The target was a peptidase S9A N-terminal domain-containing protein from an unclassified Mesorhizobium. Its binding site consisted mostly of loops, with a strand and a helix alongside.

Target sequence: MRVLFIALAFLSLTQAATAEPLTYTNERFGTSATFPADIFTQQQEPPENGDGLTWQSADGASLAIFGSYNALDETPRSRQATAKAAGERELTYSKAGKNWLVLSGFEGNVVFYERYLFGASGTVHGLVLKYPRSHKAKYDPLTGKIATSLKGP

Starting minibinder, 63 residues: MILRFETPSGKLKELPVNSLKEAINILREVVRRAKVGAQKAEFEDYVLTVTSDGRATLEELDN

Computed backbone of the complex, before any changes:
Amino acid sequence: MRVLFIALAFLSLTQAATAEPLTYTNERFGTSATFPADIFTQQQEPPENGDGLTWQSADGASLAIFGSYNALDETPRSRQATAKAAGERELTYSKAGKNWLVLSGFEGNVVFYERYLFGASGTVHGLVLKYPRSHKAKYDPLTGKIATSLKGP
Amino acid sequence: MILRFETPSGKLKELPVNSLKEAINILREVVRRAKVGAQKAEFEDYVLTVTSDGRATLEELDN
């Protein structure tokens, strides 16, 4: 009797962990990140150039993970300055490190969060998370975990 | 496919690309971010030019 109860409890715990995070790795640029696939369920059509992928959630969030060439040999600070000079969106946060850049703010009723890693081989690895302002309580706590998972060479 | 160009600062770039669309998009970003009127490049057997209004033209390389 007690052994059967313990076995059922362990099975219940293991079943509760079936929604594992998904790690995407881009074969072309080596860009990778990890995100909750039970939230970002709707993989979009791959781009023809094979530079990344985008997922959407049922409640209007989107996550794009991609690589690109650093065609102008930009630095985190020079790209930050370009983003600040653009007038198309409300940039409320920006921070540049040695080889990374974070930009966030609003596009009307949409929150955006962008993280870029400036790779050693002239590539920039990017992650763009967008979600409705009305869903900040759900997505704000997820943003840091997803963003810090971004890697690339 | 290879996209070859000299950046506005004079640096030579040789970038493997998968399509003409990708090549055009790279040059559009160069024009936009470097704030120049146009960027010219060699793309395959063509001269590819992208202007600040976003227009792209192809002309055959004259060997």
């Amino acid at each position: 009797m007690r052994v059967l109860f313990i076995a059922l409890a362990f099975l219940s715990l293991t079943q509760a962990a079936t929604a594992e995070p998904l790690t995407y790795t881009n074969e072309r640029f080596g860009t990778s990140a990890t995100f909750p696939a039970d939230i970002f369920t709707q993989q979009q059509e791959p781009p023809e150039n094979g530079d990344g992928l985008t997922w959407q959630s049922a409640d209007g969030a989107s996550l794009a993970i991609f690589g690109s060439y650093n065609a102008l040999d930009e630095t985190p600070r020079s790209r930050q300055a370009t983003a600040k000079a653009a007038g198309e969106r409300e940039l409320t946060y920006s921070k540049a490190g040695k080889n990374w850049l974070v930009l966030s703010g609003f596009e009307g009723n949409v929150v955006f969060y962008e993280r870029y890693l400036f790779g050693a081989s002239g590539t920039v690895h990017g992650l763009v998370l967008k979600y409705p302002r009305s869903h900040k309580a759900k997505y704000d706590p997820l943003t840091g975990k997803i963003a810090t998972s971004l890697k690339g060479p | 496919m290879i996209l070859r160009f000299e950046t506005p600062s004079g640096k030579l770039k040789e970038l493997p690309v998968n399509s003409l669309k990708e090549a055009i998009n790279i040059l559009r970003e160069v024009v936009r971010r470097a704030k120049v009127g146009a960027q010219k490049a060699e793309f395959e057997d063509y001269v590819l030019t992208v202007t600040s209004d976003g227009r792209a033209t192809l002309e055959e390389l004259d060997n």

Initially, the binder's second strand and its helix lay against target Y69 and L72, with polar contacts to target R28, N49, D73 and E74. All structures here were computed, as was every verdict on whether a change strengthened, weakened or maintained binding; nothing was measured. Each candidate was built on the running best and compared with it.

The first candidate carried E59→T in the binder's fifth strand, where the glutamate had no stable contact with the target. Predicted binding was essentially unchanged, and the starting design was kept. Threonine made no stable contact either, so the position was probably too remote to matter.

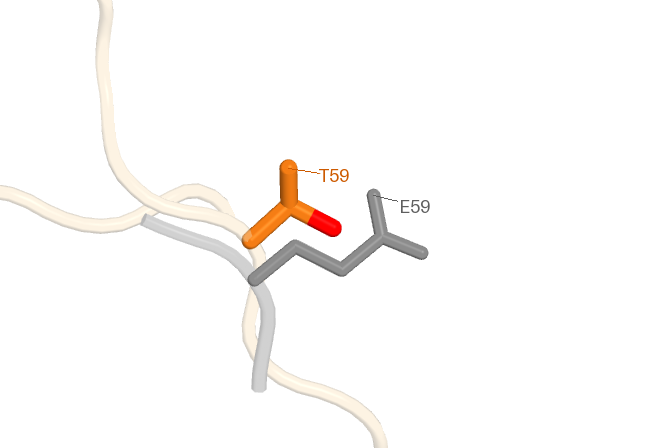
E59→T has no target residue near enough to draw; close-ups show the old side chain in gray, the new one in orange and target residues in blue. Only one of the repeated predictions is pictured each time, with dashes for its possible hydrogen bonds; only those that persist from model to model count as bonds in the text.

Next, V17→K changed a strand valine that grazed target R28, and V30→L changed a helix valine resting on target L72. The pair was strongly disfavored by the calculation, and no reliable binding pose emerged. Lysine may have been repelled by R28, or the longer leucine may have crowded L72, but neither was tested alone.

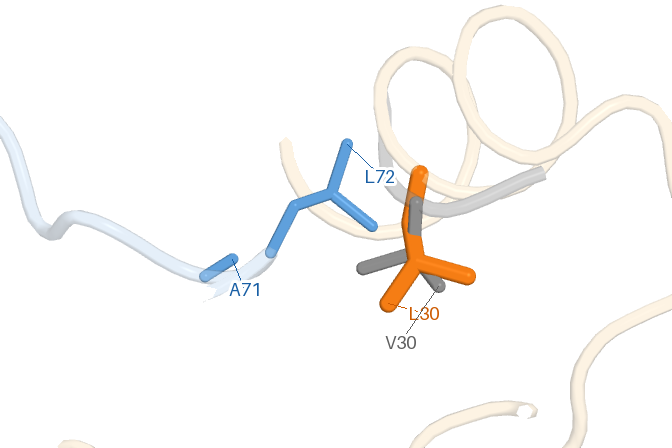
V30→L is shown with target A71 and L72.

I26→F replaced a helix isoleucine that sat against target Y69. This candidate was predicted to bind more weakly. Its placement was uncertain, leaving no new contacts to inspect. Aromatic rings can stack well, but a rigid phenylalanine may not have fitted the space that isoleucine filled.

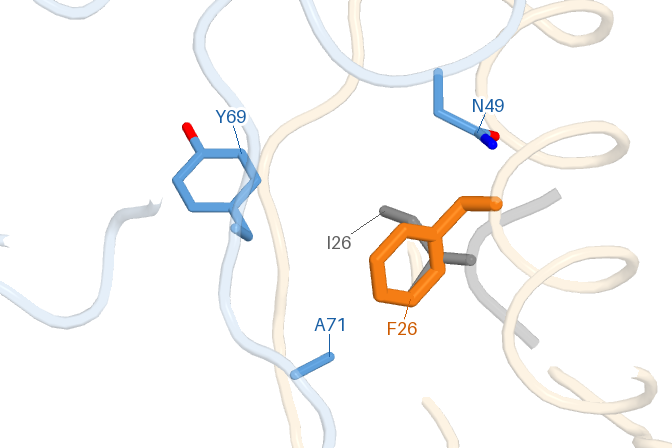
I26→F appears beside target N49, Y69 and A71.

One candidate combined T7→I, E22→Y, V30→Y and A34→F. Binder T7 had brushed target A71, E22 had formed a salt bridge with target R28 and leaned on N49, and V30 and A34 had both met target L72. The modelled interaction got weaker, with no dependable pose. Losing the salt bridge and forcing large rings around L72 were both plausible causes.

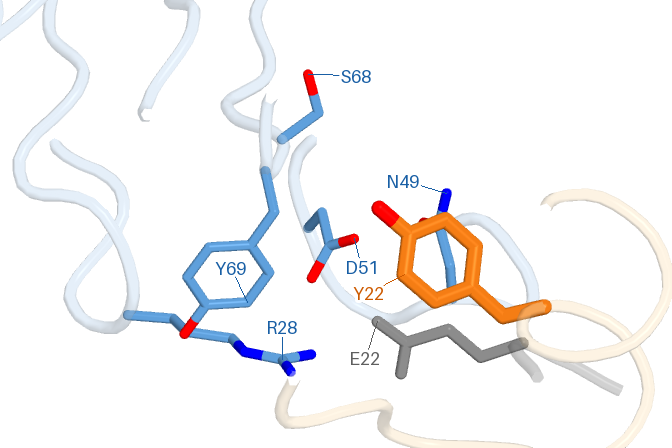
E22→Y is drawn among target R28, N49, D51, S68 and Y69.

Another grouped L15→I, P16→E, K21→Q and Q39→F. Binder L15 had rested on target Y69, and the backbone of P16 had hydrogen-bonded to target R28 and Y69, while K21 and Q39 had no lasting contacts. The set underperformed in silico and could not be placed with confidence. Changing adjacent residues of the contacting strand may have disturbed its fit against Y69.

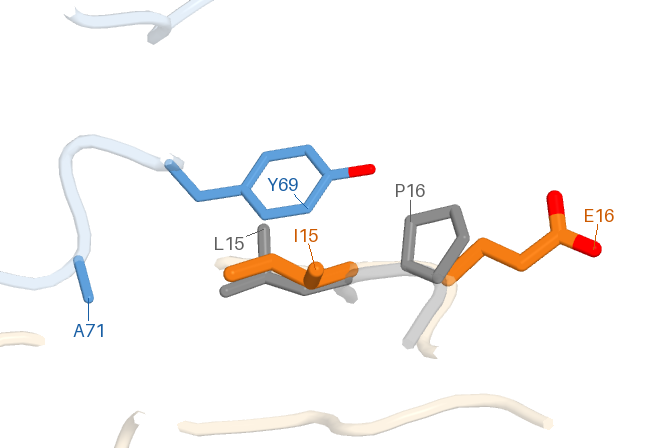
P16→E and L15→I are shown near target Y69 and A71.

N18→R altered a loop asparagine that lay against target N49 and hydrogen-bonded to its backbone. The substitution was expected to enhance affinity, and it entered the running best. Arginine kept both interactions with N49 and also lay along target R28. That brought like charges together, but arginines can stack their flat guanidinium groups, and the extra packing apparently outweighed the repulsion.

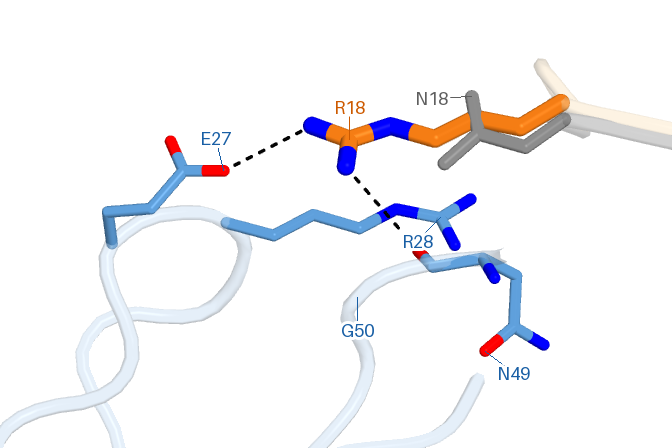
N18→R appears with target E27, R28, N49 and G50.

E22→A trimmed the helix glutamate that paired with target R28 and touched N49. Predicted binding became much weaker, and no convincing pose remained. As a lone substitution, this pointed directly to the importance of the glutamate. Its negative charge probably secured R28, and may also have eased the closeness of that residue to binder R18.

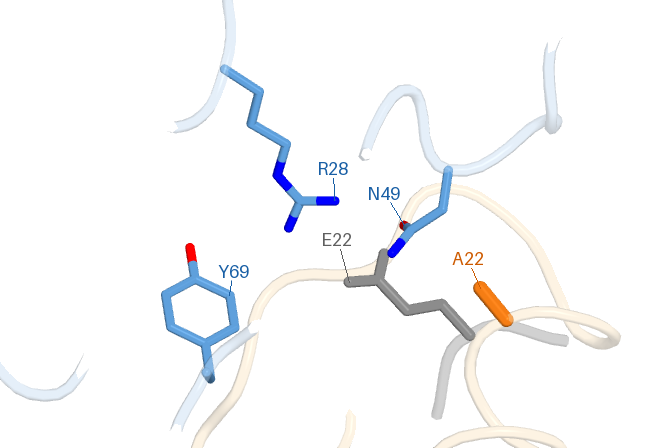
E22→A is shown with target R28, N49 and Y69.

E29→Y came with T49→I. Binder E29, on the helix, had only skimmed target L72, and binder T49, in the fourth strand, had no stable contact. The calculation favored this candidate, and both substitutions were carried forward. The tyrosine covered target L72 and E74 and hydrogen-bonded to E74, while I49 stayed out of the interface. Binder S19 also gained a hydrogen bond to target N49, and R33 reached target T82. The likely benefit came from exchanging an acid near E74 for a ring that could both pack and donate a hydrogen bond.

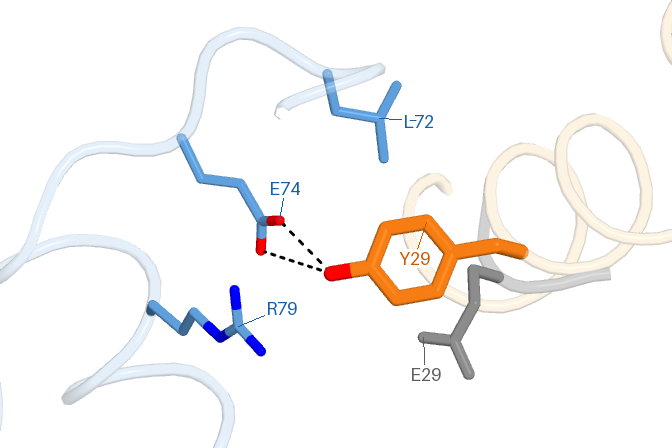
E29→Y is drawn beside target L72, E74 and R79.

The next candidate brought together S9→A, L15→Y, R33→V and A34→S. Binder S9, in a loop, had no steady partner; L15 had met target Y69, R33 target L72 and T82, and A34 target L72. It was predicted to bind far more tightly and became the running best, with all four substitutions retained.

Y15 now spanned target Y69 and A71, and V33 preserved the packing with L72 and T82. S34 hardly reached L72, and A9 remained uninvolved. Binder I26 settled back against Y69, while S19 lost its hydrogen bond to N49. The broader ring at 15 and the removal of a positive charge near target R79 could both have helped, though their shares could not be separated here.

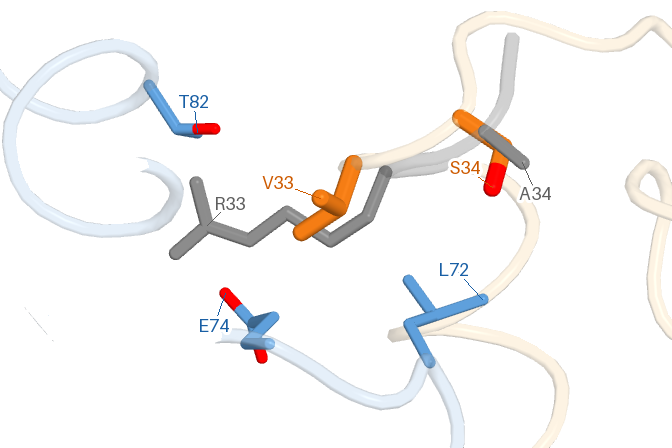
R33→V and A34→S appear with target L72, E74 and T82.

Y15→R then exchanged the ring lying across target Y69 and A71 for a flexible, charged side chain. The modelled interaction got much weaker, and the binder had no well-defined pose. This uncharged patch presumably offered arginine little compensation for the water it would have had to shed.

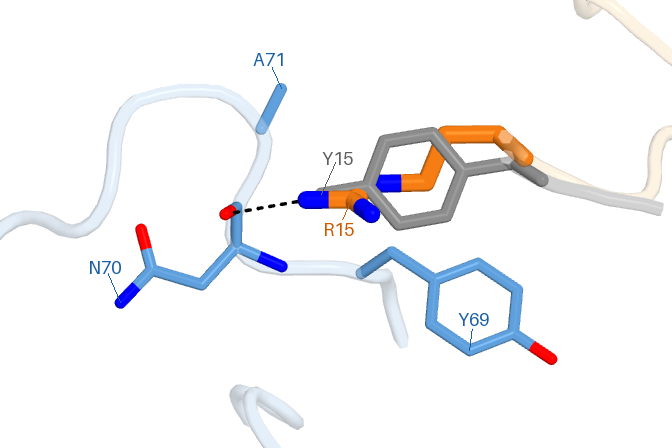
Y15→R is shown beside target Y69, N70 and A71.

Y15→A and I26→R changed two residues that both pressed on target Y69, with Y15 also covering A71. The candidate underperformed badly in silico, yielding no trustworthy complex. Shrinking one side chain and charging the other probably dismantled the hydrophobic surroundings of Y69.

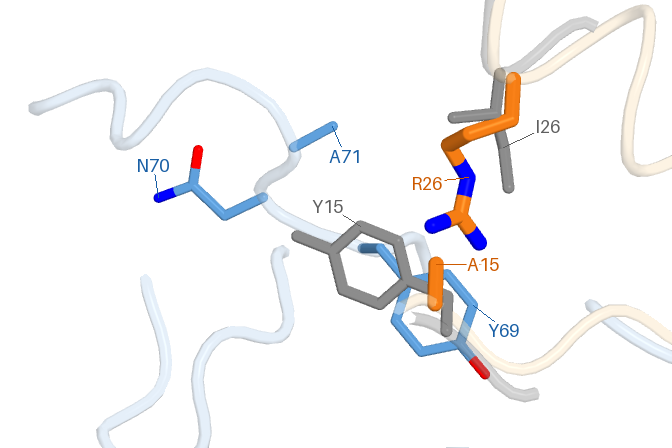
Y15→A and I26→R are laid onto the earlier design's pose, with target Y69, N70 and A71.

F5→L was paired with Y15→I. Binder F5, in the first strand, had lightly touched target A71, while Y15 had covered Y69 and A71. The pair was expected to reduce affinity. L5 made no stable contact, but I15 still met both target residues. Binder P16 traded its backbone hydrogen bond to Y69 for packing, I26 lost contact with Y69, and K13 came against A71. The branched isoleucine may have seated the strand differently, although the smaller residue at 5 could also have done so.

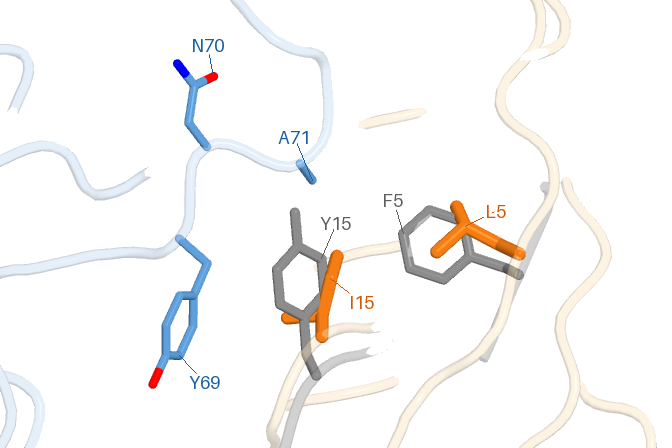
Y15→I and F5→L are drawn with target Y69, N70 and A71.

Y29→W and V33→R both fell on the helix. In the running best, Y29 lay on target L72 and E74 and hydrogen-bonded to E74 and R79, while V33 met target L72 and T82. The calculation heavily disfavored this candidate. Tryptophan made only glancing contact with L72, E74 and R79. Arginine kept the packing at 33 and formed a salt bridge with E74, but sat near the positive R79. The salt bridge apparently could not make up for that repulsion and the lost tyrosine interactions.

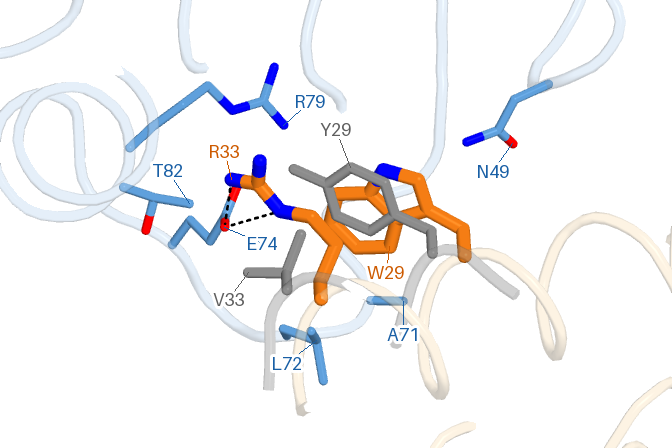
V33→R and Y29→W appear among target N49, A71, L72, E74, R79 and T82.

K13→Y, R18→Y, E22→H and V30→M were tried together. Binder K13 had formed a salt bridge with target D73, R18 and E22 had engaged target R28 and N49, and V30 had touched target L72. This candidate was predicted to bind far more weakly, and its pose was unresolved. Removing E22 might have sufficed, given the alanine result, but the other substitutions may have contributed.

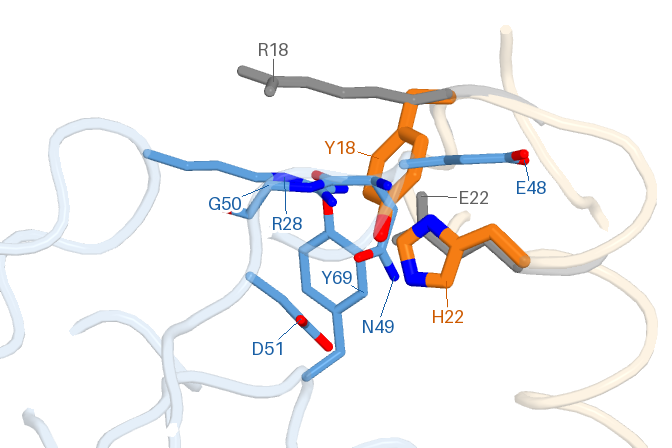
R18→Y and E22→H are laid onto the earlier design's pose, with target R28, E48, N49, G50, D51 and Y69.

P16→E was combined with R18→N. The proline's backbone had hydrogen-bonded to target R28 and Y69, and the arginine had contacted R28 and N49. The modelled interaction weakened. E16 preserved the backbone bonds and N18 still held N49, but the packing between position 18 and R28 disappeared, as did that between binder I26 and Y69. This agreed with the earlier gain from arginine, although losing proline's rigidity may also have mattered.

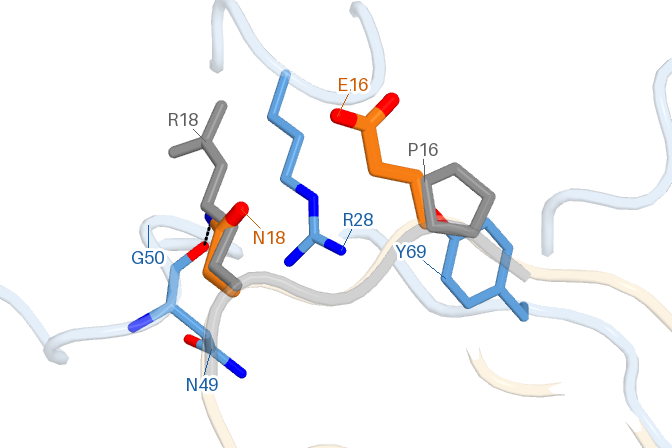
R18→N and P16→E are shown with target R28, N49, G50 and Y69.

S34→A restored the original helix residue where serine only brushed target L72. The calculation was about neutral, so the running best kept serine. Alanine made fuller contact with L72, which suggested that this bit of packing counted for little.

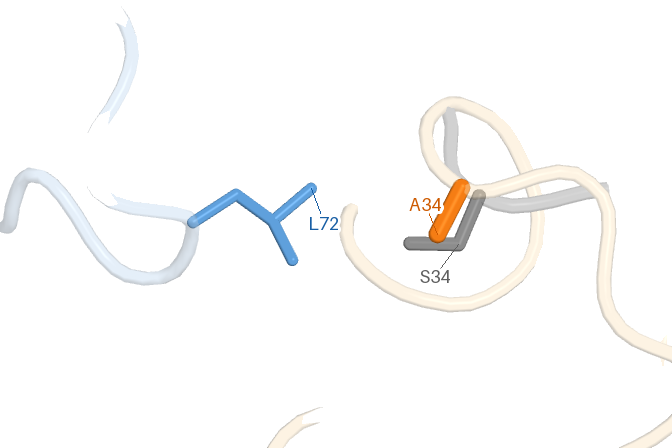
S34→A is drawn next to target L72.

Y29→E reverted the tyrosine that covered target L72 and E74 and hydrogen-bonded to E74 and R79. It was expected to reduce affinity sharply. Glutamate retained only a faint contact with L72, and its charge was probably unwelcome beside E74. This isolated position 29 and supported the tyrosine as the source of the gain when it had arrived with T49→I.

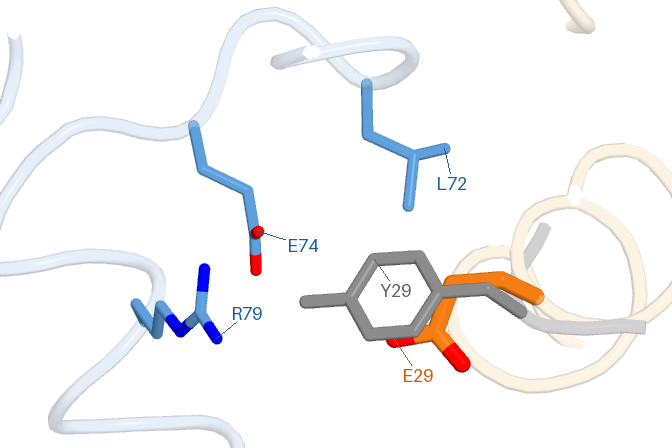
Y29→E appears with target L72, E74 and R79.

Another candidate carried T7→V, R18→Y, E22→N and Y29→W. Binder T7 by then rested on target L72, R18 and E22 held target R28 and N49, and Y29 engaged target L72, E74 and R79. It underperformed by a wide margin in silico, with no reliable pose. Losing both the E22 salt bridge and the Y29 hydrogen bonds was a likely explanation, though no single substitution could be blamed.

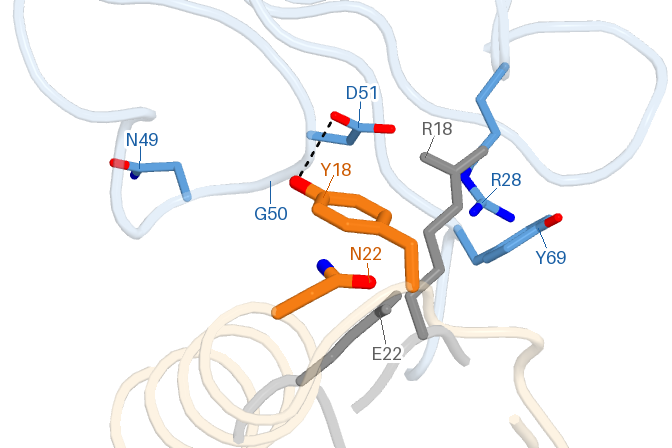
R18→Y and E22→N are shown among target R28, N49, G50, D51 and Y69.

The overall best design carried S9→A, L15→Y, N18→R, E29→Y, R33→V, A34→S and T49→I. It was predicted to bind far more tightly than the start, with a confidently modelled interface.

Final sequence: MILRFETPAGKLKEYPVRSLKEAINILRYVVRVSKVGAQKAEFEDYVLIVTSDGRATLEELDN

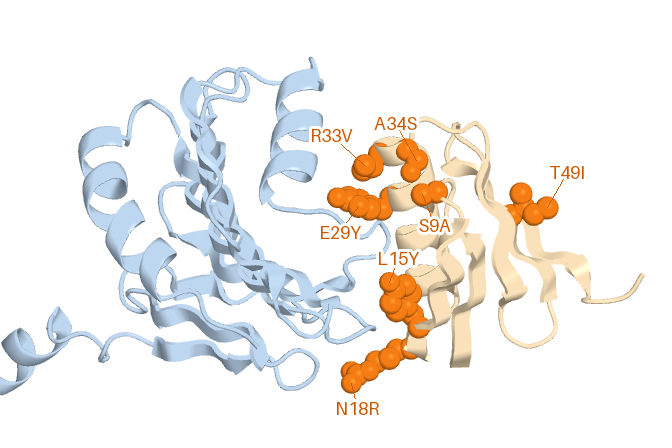
The whole final complex shows the target in pale blue, the binder in pale orange and the side chains that differ from the start as orange spheres.

Overall, the predictions favored a close-fitting, uncharged surface over target Y69, A71 and L72. On the binder, that meant tyrosine at 15 and compact aliphatic residues at 26, 30 and 33, although the evidence for the two valines came only from combined substitutions. Around this patch, they favored glutamate at 22 to pair with target R28, arginine at 18 to lie against R28 and N49, and tyrosine at 29 to hydrogen-bond to target E74 and R79. The backbone bonds of binder P16 and the salt bridge from K13 to target D73 persisted, but were never tested in isolation. Positions 34 and 59 tolerated the single substitutions tried there.

The predictions argued against removing binder E22 or Y29, placing arginine at 15, or putting phenylalanine at 26. Less conclusively, they also argued against larger side chains at 30, tryptophan at 29 and a positive charge at 33 near target R79.